Mutating a minibinder against the ribonuclease VapC

The target was the bacterial ribonuclease VapC: MNYLLDTNACIALINGKPISVRHRFQKAIEAGAQVNASTVAVFELWYGVEKSEQKEANTNRLQTFLAGPITLISFEEEDAKTAGAIRAVLEKAGRPIGAYDLLLAGQAVRHNVTLVTANSKEFSRVKRLVWEDWAKS

The starting minibinder was: MSREELERKLRELEKLERSLKVYMELKRRFEAGEISEEDAWFVMSGSMIWIIRRAQELLGRPISDDERPEEVEEILRRAIEDVRRLLQ

Computed backbone of the complex, before any changes:
């Protein structure tokens, strides 16, 4: 089983809170799963570092995370096509999700991987998306 | 192997080499008491097993699960040199 972390799952791994996210990550790595992070999430993480009062410490933590046992995946044209289709369906249904969450959903569906997210209410609206909440043990 | 496939392989090997260097430095700092367990979670997450397993996949050769980090570093360095040579 391969995974894509949403931005909040990345933050939870970096901070170790809730600890269940680190436990599930370790289980996934031990099982030989590929755990991915999107350059979209990486953009959000660097924005958070730049706004923080502890820039040097947070830079070090983010760089350690990026050097970790994760695979970075770029947002590509096929992801954009998938994300666009998802957006159109959700807007027609009157149930939009956040712009960056939409891009991650597109990547997860296109790559046929499980999205790791605690935001079950929004992502449950996306057909063909498989997701898991690692904050729940 | 196409040039594009070699370039992808090189990027993946370089990522593994960086991961290993970070692992070795964090482990040194943790053992020296310079960083907390919370900040050394990388070392506690099974990173060496992940690096070894991924290196085996990329290189198509077995590497012992308990191989020393210094030996894995040498294996990656030689592999990176080999791929760079093929890309010239």
């Amino acid at each position: 089983m391969n995974y894509l972390l949403d931005t909040n799952a990345c933050i939870a791994l970096i901070n170790g809170k809730p600890i269940s996210v680190r436990h599930r990550f370790q289980k996934a790595i031990e099982a030989g799963a590929q755990v991915n992070a999107s350059t979209v999430a990486v953009f959000e993480l660097w924005y958070g570092v730049e706004k923080s009062e502890q820039k040097e410490a947070n830079t070090n933590r983010l760089q350690t995370f990026l050097a970790g046992p994760i695979t970075l995946i770029s947002f590509e044209e096929e992801d954009a096509k998938t994300a666009g289709a998802i957006r159109a369906v959700l807007e027609k249904a009157g149930r939009p999700i956040g712009a960056y969450d939409l891009l991650l959903a597109g990547q997860a569906v296109r790559h046929n991987v499980t999205l790791v997210t605690a935001n079950s209410k929004e992502f449950s609206r996306v057909k063909r998306l498989v997701w898991e909440d690692w904050a729940k043990s | 192997m196409s040039r594009e496939e070699l370039e992808r392989k090189l990027r993946e090997l370089e990522k593994l080499e960086r991961s290993l260097k970070v692992y070795m430095e964090l482990k040194r700092r943790f053992e020296a008491g310079e960083i907390s367990e919370e900040d050394a979670w990388f070392v506690m997450s099974g990173s060496m097993i992940w690096i070894i397993r991924r290196a085996q996949e990329l290189l198509g050769r077995p590497i012992s699960d308990d191989e020393r980090p210094e030996e894995v570093e040498e294996i990656l360095r030689r592999a990176i040199e080999d791929v760079r040579r093929l890309l010239q």

All structures and binding outcomes described here were predicted by computer, and none was measured.

1. The binder mutant K15F/S45Y was predicted to destabilize the complex severely relative to the starting design. K15, on helix 1, had only grazed the target around L66 to I70, while the loop residue S45 had rested against target F25. The mutant could not be placed reliably, so its contacts were unknown. Tyrosine may have been too bulky for the space that serine occupied.

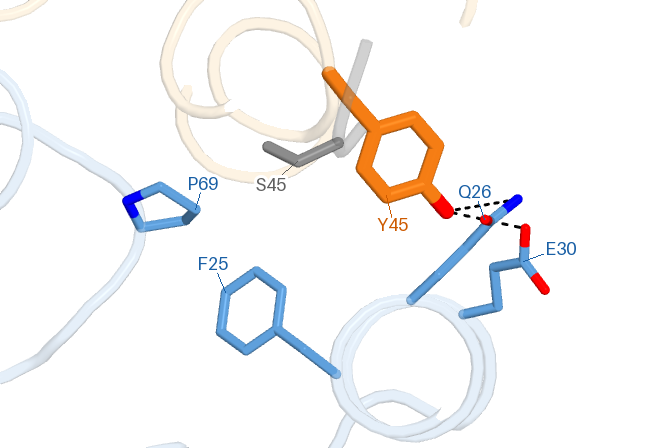
Close-up of S45Y, with the old side chain in gray, the new one in orange, and target F25, Q26, E30 and P69 in blue. In every panel, a dashed line is a polar contact in that particular model; the text goes by what most predictions agree on, which may be fewer bonds.

2. F42L/R53L was predicted to destabilize the complex. On binder helix 2, F42 had lain against target T64, A67, G68 and P69, whereas R53 on helix 3 had merely brushed target I29 to G32. No dependable binding orientation emerged. Losing the broad aromatic face seemed the likelier cause, although the two mutations were not separated.

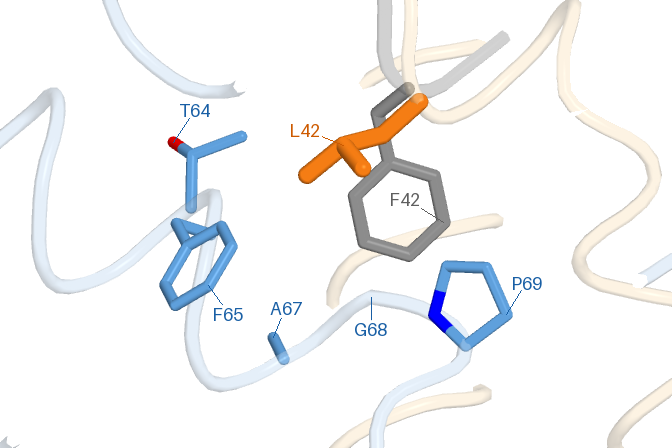
F42L beside target T64, F65, A67, G68 and P69.

3. With K15M/E38R/S47N, the prediction was a less stable complex. Binder N47 settled against target P69, but M15 found no lasting partner. Binder R38 preserved the backbone hydrogen bond to target R22 while bringing its positive charge close to target R61. That repulsion may have outweighed the added packing.

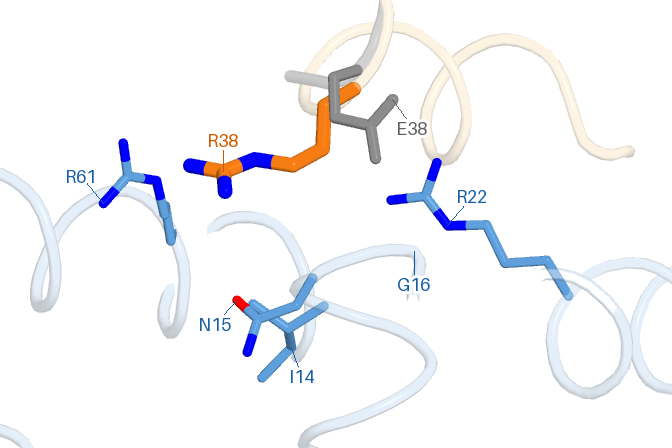
E38R among target I14, N15, G16, R22 and R61.

4. R18W/E38D was predicted to stabilize the complex and replaced the starting design as the current lead. Binder R18 had made no persistent contact, but tryptophan laid its large ring against target L66 and A67. Binder D38 kept the backbone hydrogen bond to target R22 and added a salt bridge to it, perhaps because the shorter side chain positioned its carboxylate better. Either mutation, or both, could have supplied the gain.

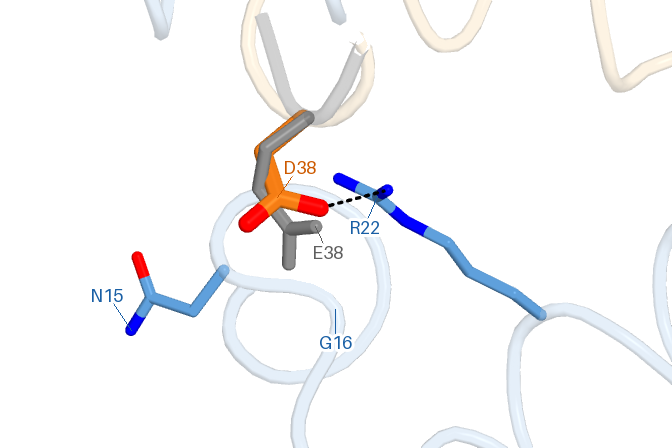
E38D next to target N15, G16 and R22.

5. Introducing W18I/M44S into the current lead was predicted to destabilize the complex. Isoleucine lost the contacts that binder W18 had made with target L66 and A67, suggesting that hydrophobicity without reach was insufficient. Binder S44 formed a backbone hydrogen bond to target Q26, where methionine had no regular contact, but this apparently did not compensate.

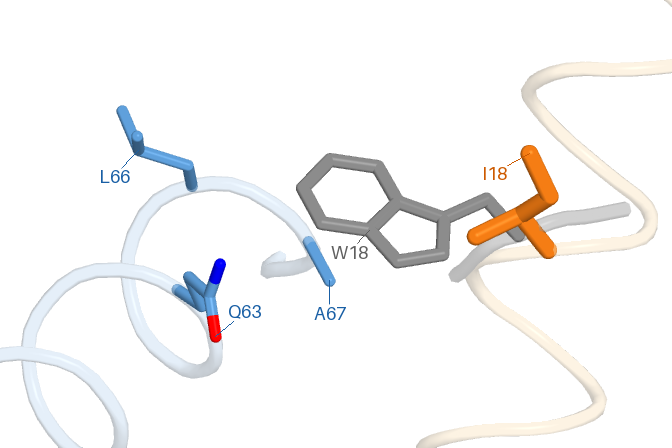
W18I opposite target Q63, L66 and A67.

6. The mutant W41V/S47Y lowered the predicted stability of the complex. Binder W41 had covered target R22 and F25, whereas valine only skimmed target Q26. Binder Y47 hydrogen-bonded to the backbone of target T64 and G68 and lay across A67 to P69. However, binder F42 shifted from target G68 and P69 toward R22, and binder D38 lost its salt bridge, so the new contacts came alongside losses in established ones.

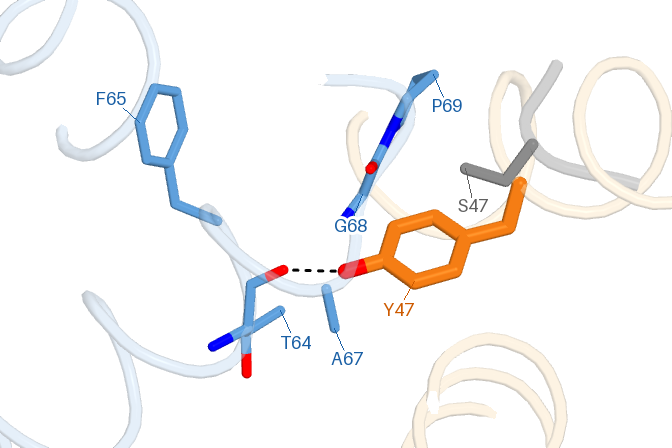
S47Y with target T64, F65, A67, G68 and P69.

7. A large destabilization was predicted for K15P/W18V. In the current lead, K15 hydrogen-bonded to the backbone of target L66 and G68, and binder W18 leaned on target L66 and A67. Neither replacement held a contact. Proline, which lacks the amide hydrogen used in helical hydrogen bonding, may also have distorted helix 1.

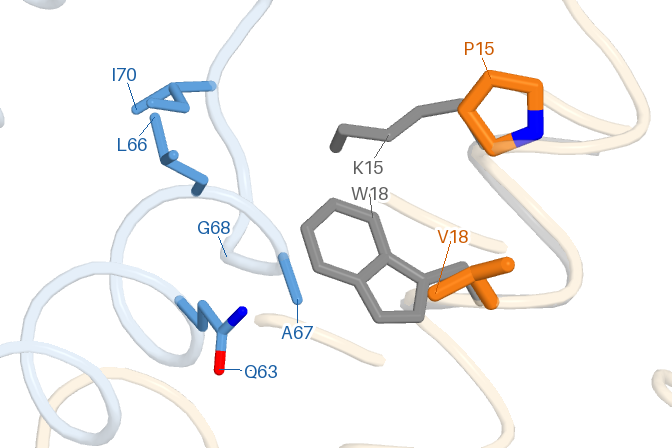
K15P and W18V near target Q63, L66, A67, G68 and I70.

8. L26M/E37K was predicted to make the complex less stable. Binder M26 grazed target T64 much as leucine had, and neither residue at binder position 37 engaged the target consistently. Binder F42 even gained a contact with target I70. The contacts did not explain this result.

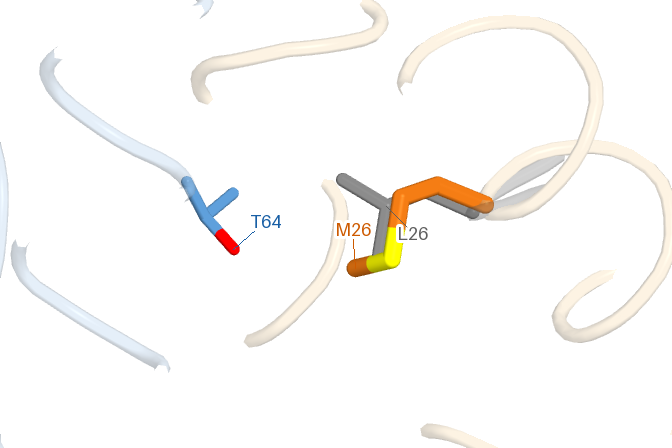
L26M beside target T64.

9. The triple mutant L26P/D38E/S45T was predicted to destabilize the complex greatly. Binder D38 had formed the salt bridge to target R22, while binder L26 and S45 had touched the target only lightly. The mutant's placement was too uncertain to assign contacts. A proline within helix 1 and the return to glutamate, which had lacked that salt bridge in the starting design, were both plausible causes.

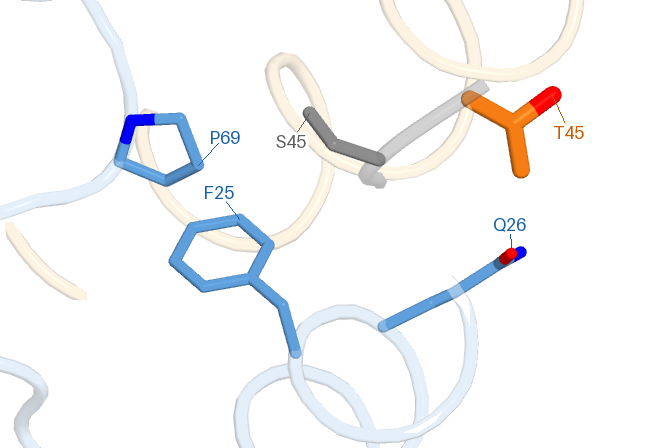
S45T, with the mutant laid onto the earlier design's pose, near target F25, Q26 and P69.

10. K15R/W41F was predicted to stabilize the complex, and both mutations were carried forward in the current lead. Binder R15 kept one of lysine's two hydrogen-bond partners, the backbone of target L66, and also reached target L72. Binder F41 retained tryptophan's packing against target R22 and F25 and added Q26, suggesting that a smaller aromatic ring fitted this helical surface well. Elsewhere, binder S19 gained packing with target A67 and binder W50 with target I70, while binder F42 left target G68. The two mutations' contributions were not separated.

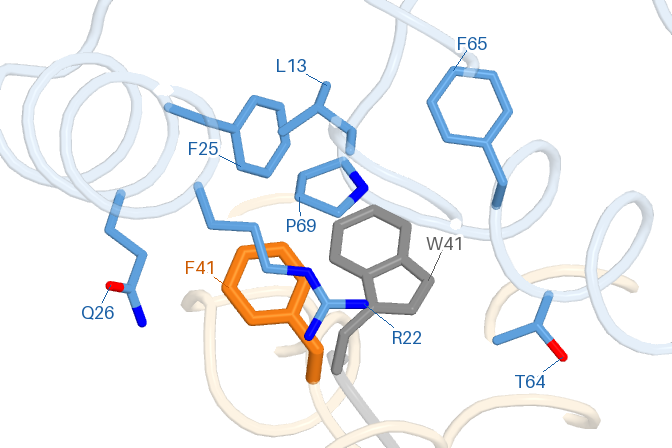
W41F among target residues including R22, F25 and Q26.

11. For W18R/S64D, predicted stability fell sharply. Restoring arginine at binder position 18 removed the packing against target L66 and A67, and binder L26 lost its contact with target T64. Binder position 64 had no stable target contact before or after, so the missing tryptophan was the more likely explanation.

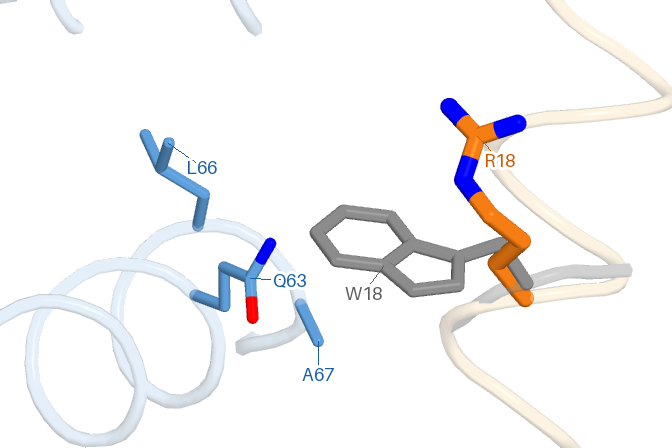
W18R facing target Q63, L66 and A67.

12. R15M/F42Y was predicted to destabilize the complex strongly. Methionine, unable to donate a side-chain hydrogen bond, lost arginine's hold on target L66 and L72. In the current lead, F42 occupied a largely hydrophobic pocket formed by target L13, F25, T64 and F65, of which tyrosine retained only F65. Its hydroxyl may have been hard to accommodate there. Binder S19 and W50 also lost packing, although binder M44 gained a backbone hydrogen bond to target Q26.

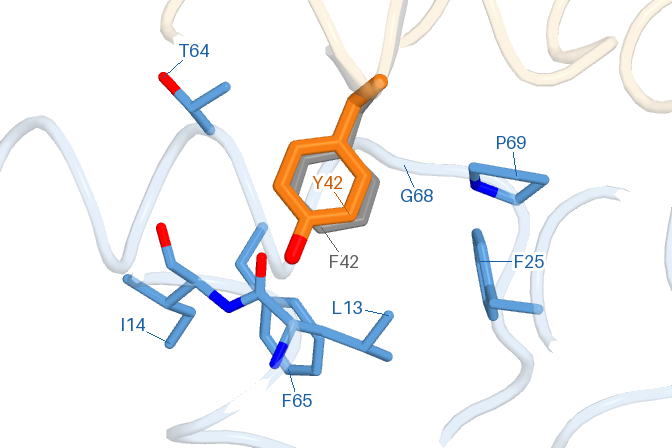
F42Y amid target residues including L13, I14, F25, T64 and F65.

13. Combining D38Q/F42V/W50M gave a far less stable predicted complex. Neutral binder Q38 exchanged the salt bridge for hydrogen bonds to target R22 and the backbone of target N15. Binder V42 still met target L13, F25 and F65 but lost T64, and binder M50 kept target P69 but lost I70. Binder V43 picked up target T64, while binder F41 left target F25. The new hydrogen bonds apparently could not replace the charge pairing and aromatic surface.

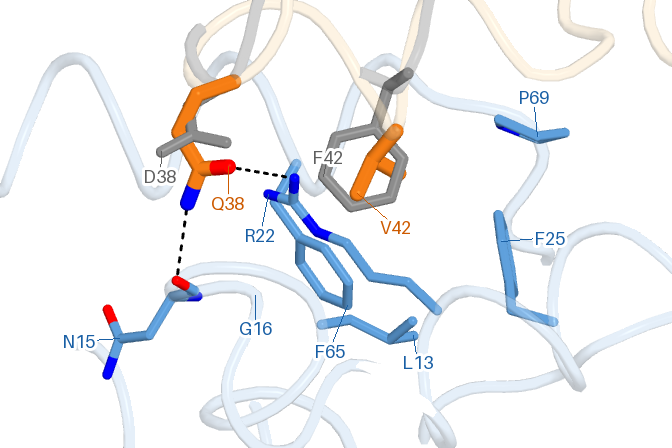
F42V and D38Q with target residues including L13, N15, R22, F25 and F65.

14. L26F/F42H was predicted to destabilize the complex substantially. Binder F26 met target T64 as leucine had. Binder H42 stayed in the pocket, touching target L13, I14, T64 and F65 and hydrogen-bonding to the L13 backbone, but it lost F25. The contacts alone hardly explained so large a decline; the cost of removing a polar ring from water may have contributed.

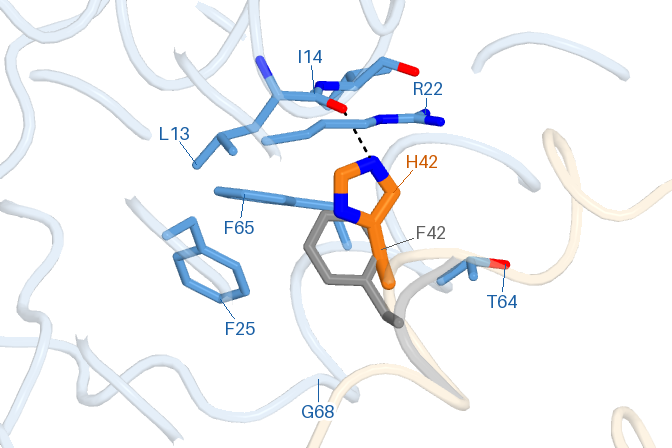
F42H surrounded by target residues including L13, I14, F25, T64 and F65.

15. Destabilization was predicted for D38F/F42S. Binder F38 lay against target G16 and R22 and made a backbone hydrogen bond to the latter, but could not form a salt bridge. Binder S42 hydrogen-bonded to the backbone of target T64 and gave up phenylalanine's packing in the pocket. Although binder R15 gained a hydrogen bond to the backbone of target I70, binder S19, L26 and F41 all lost some packing.

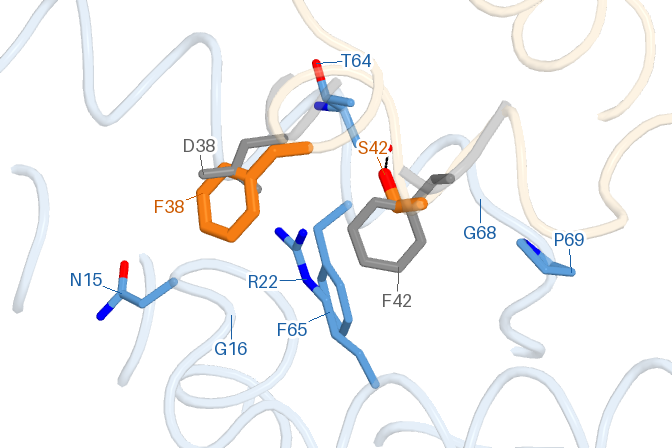
F42S and D38F near target residues including G16, R22, T64 and F65.

16. L26K/V43Q/I49P was predicted to stabilize the complex greatly and became the current lead. Binder K26 maintained the packing against target T64, presumably through its aliphatic stem. Binder Q43 hydrogen-bonded to the backbone of that same threonine, where valine had made no lasting contact. Binder F42 extended to target I14 and binder S45 gained a hydrogen bond to target Q26, though binder S19 lost its packing with target A67. Binder P49, like isoleucine before it, had no steady partner but might have altered the conformation near the start of helix 3. No single mutation could be credited.

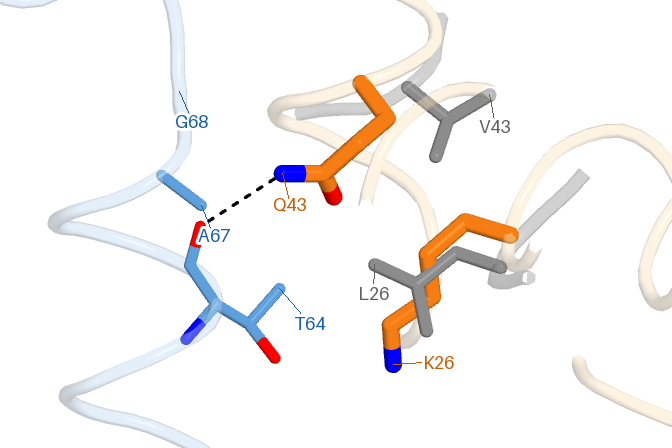
L26K and V43Q alongside target T64, A67 and G68.

17. The mutant D39H/F42E was predicted to destabilize the complex severely. Binder D39 had only brushed target T64, but binder F42 had contacted target L13, I14, F25, T64 and F65. Neither replacement held a contact, in glutamate's case probably because burying a charge among nonpolar groups is costly. The binder also lost the D38 salt bridge, the Q43 hydrogen bond and the packing of F41 against target F25.

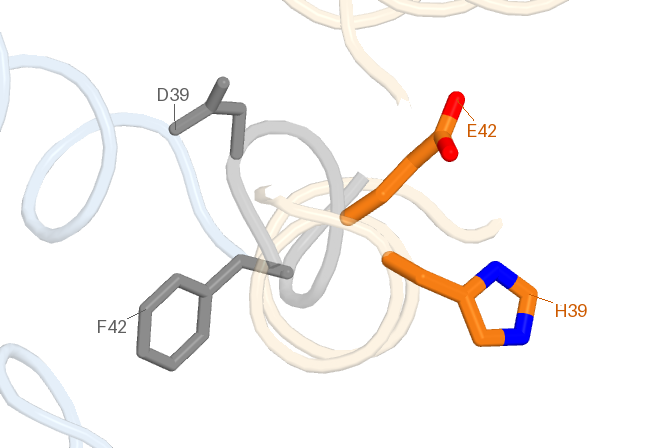
F42E and D39H, with the previous binder laid onto the new pose and no target residues drawn.

18. With V22S/F41M/F42Y, the complex was predicted to be much less stable. Binder S22 barely reached target A67, against which valine had rested, and binder M41 kept only a glancing contact with target Q26. Binder Y42 met target L13, R22 and F25 but lost I14, T64 and F65. The salt bridge to target R22 passed from binder D38 to D39, and binder S45 switched from target Q26 to E30, suggesting that helix 2 had shifted.

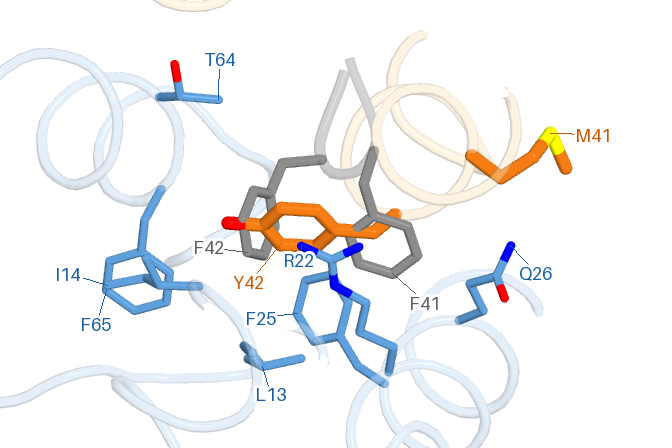
F42Y and F41M among target L13, I14, R22, F25, Q26, T64 and F65.

The best design overall was mutant 16, which carried K15R/R18W/L26K/E38D/W41F/V43Q/I49P and was predicted to form a far more stable complex than the starting design, with a confidently modelled interface.

Its sequence was: MSREELERKLRELERLEWSLKVYMEKKRRFEAGEISEDDAFFQMSGSMPWIIRRAQELLGRPISDDERPEEVEEILRRAIEDVRRLLQ

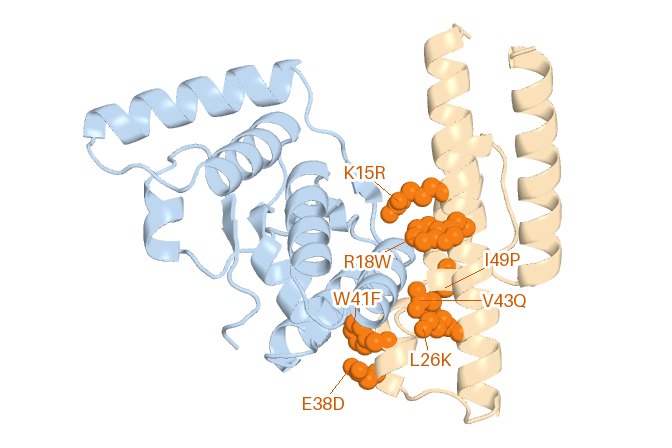
The whole final complex, with the target in pale blue, the binder in pale orange and the side chains that differ from the start as orange spheres.

Against VapC, the predictions favored an aromatic center supported by well-placed polar groups, although mutations always came in combination and each positional preference remained an inference. On binder helix 2, they favored phenylalanine at 42 for the pocket of target L13, I14, F25, T64 and F65, and an aromatic ring at 41 against target R22 and F25. On helix 1, the preferred residues were tryptophan at 18 over target Q63, L66 and A67, valine at 22 against target A67, and a long hydrogen-bond donor such as arginine at 15 for the backbone of target L66. Binder W50 covered target P69 and I70.

Around these, the predictions favored binder D38 paired with target R22, binder K26 and Q43 at target T64, and small serines at binder positions 19 and 45, hydrogen-bonded to the backbone of target A67 and to target Q26 respectively. They disfavored binders with smaller, polar or charged residues at 42, even tyrosine, with nonaromatic residues at 18 or 41, without aspartate at 38, or with proline in helix 1. Extra hydrogen bonds did not rescue the predicted stability of any mutant that gave up the central aromatic packing.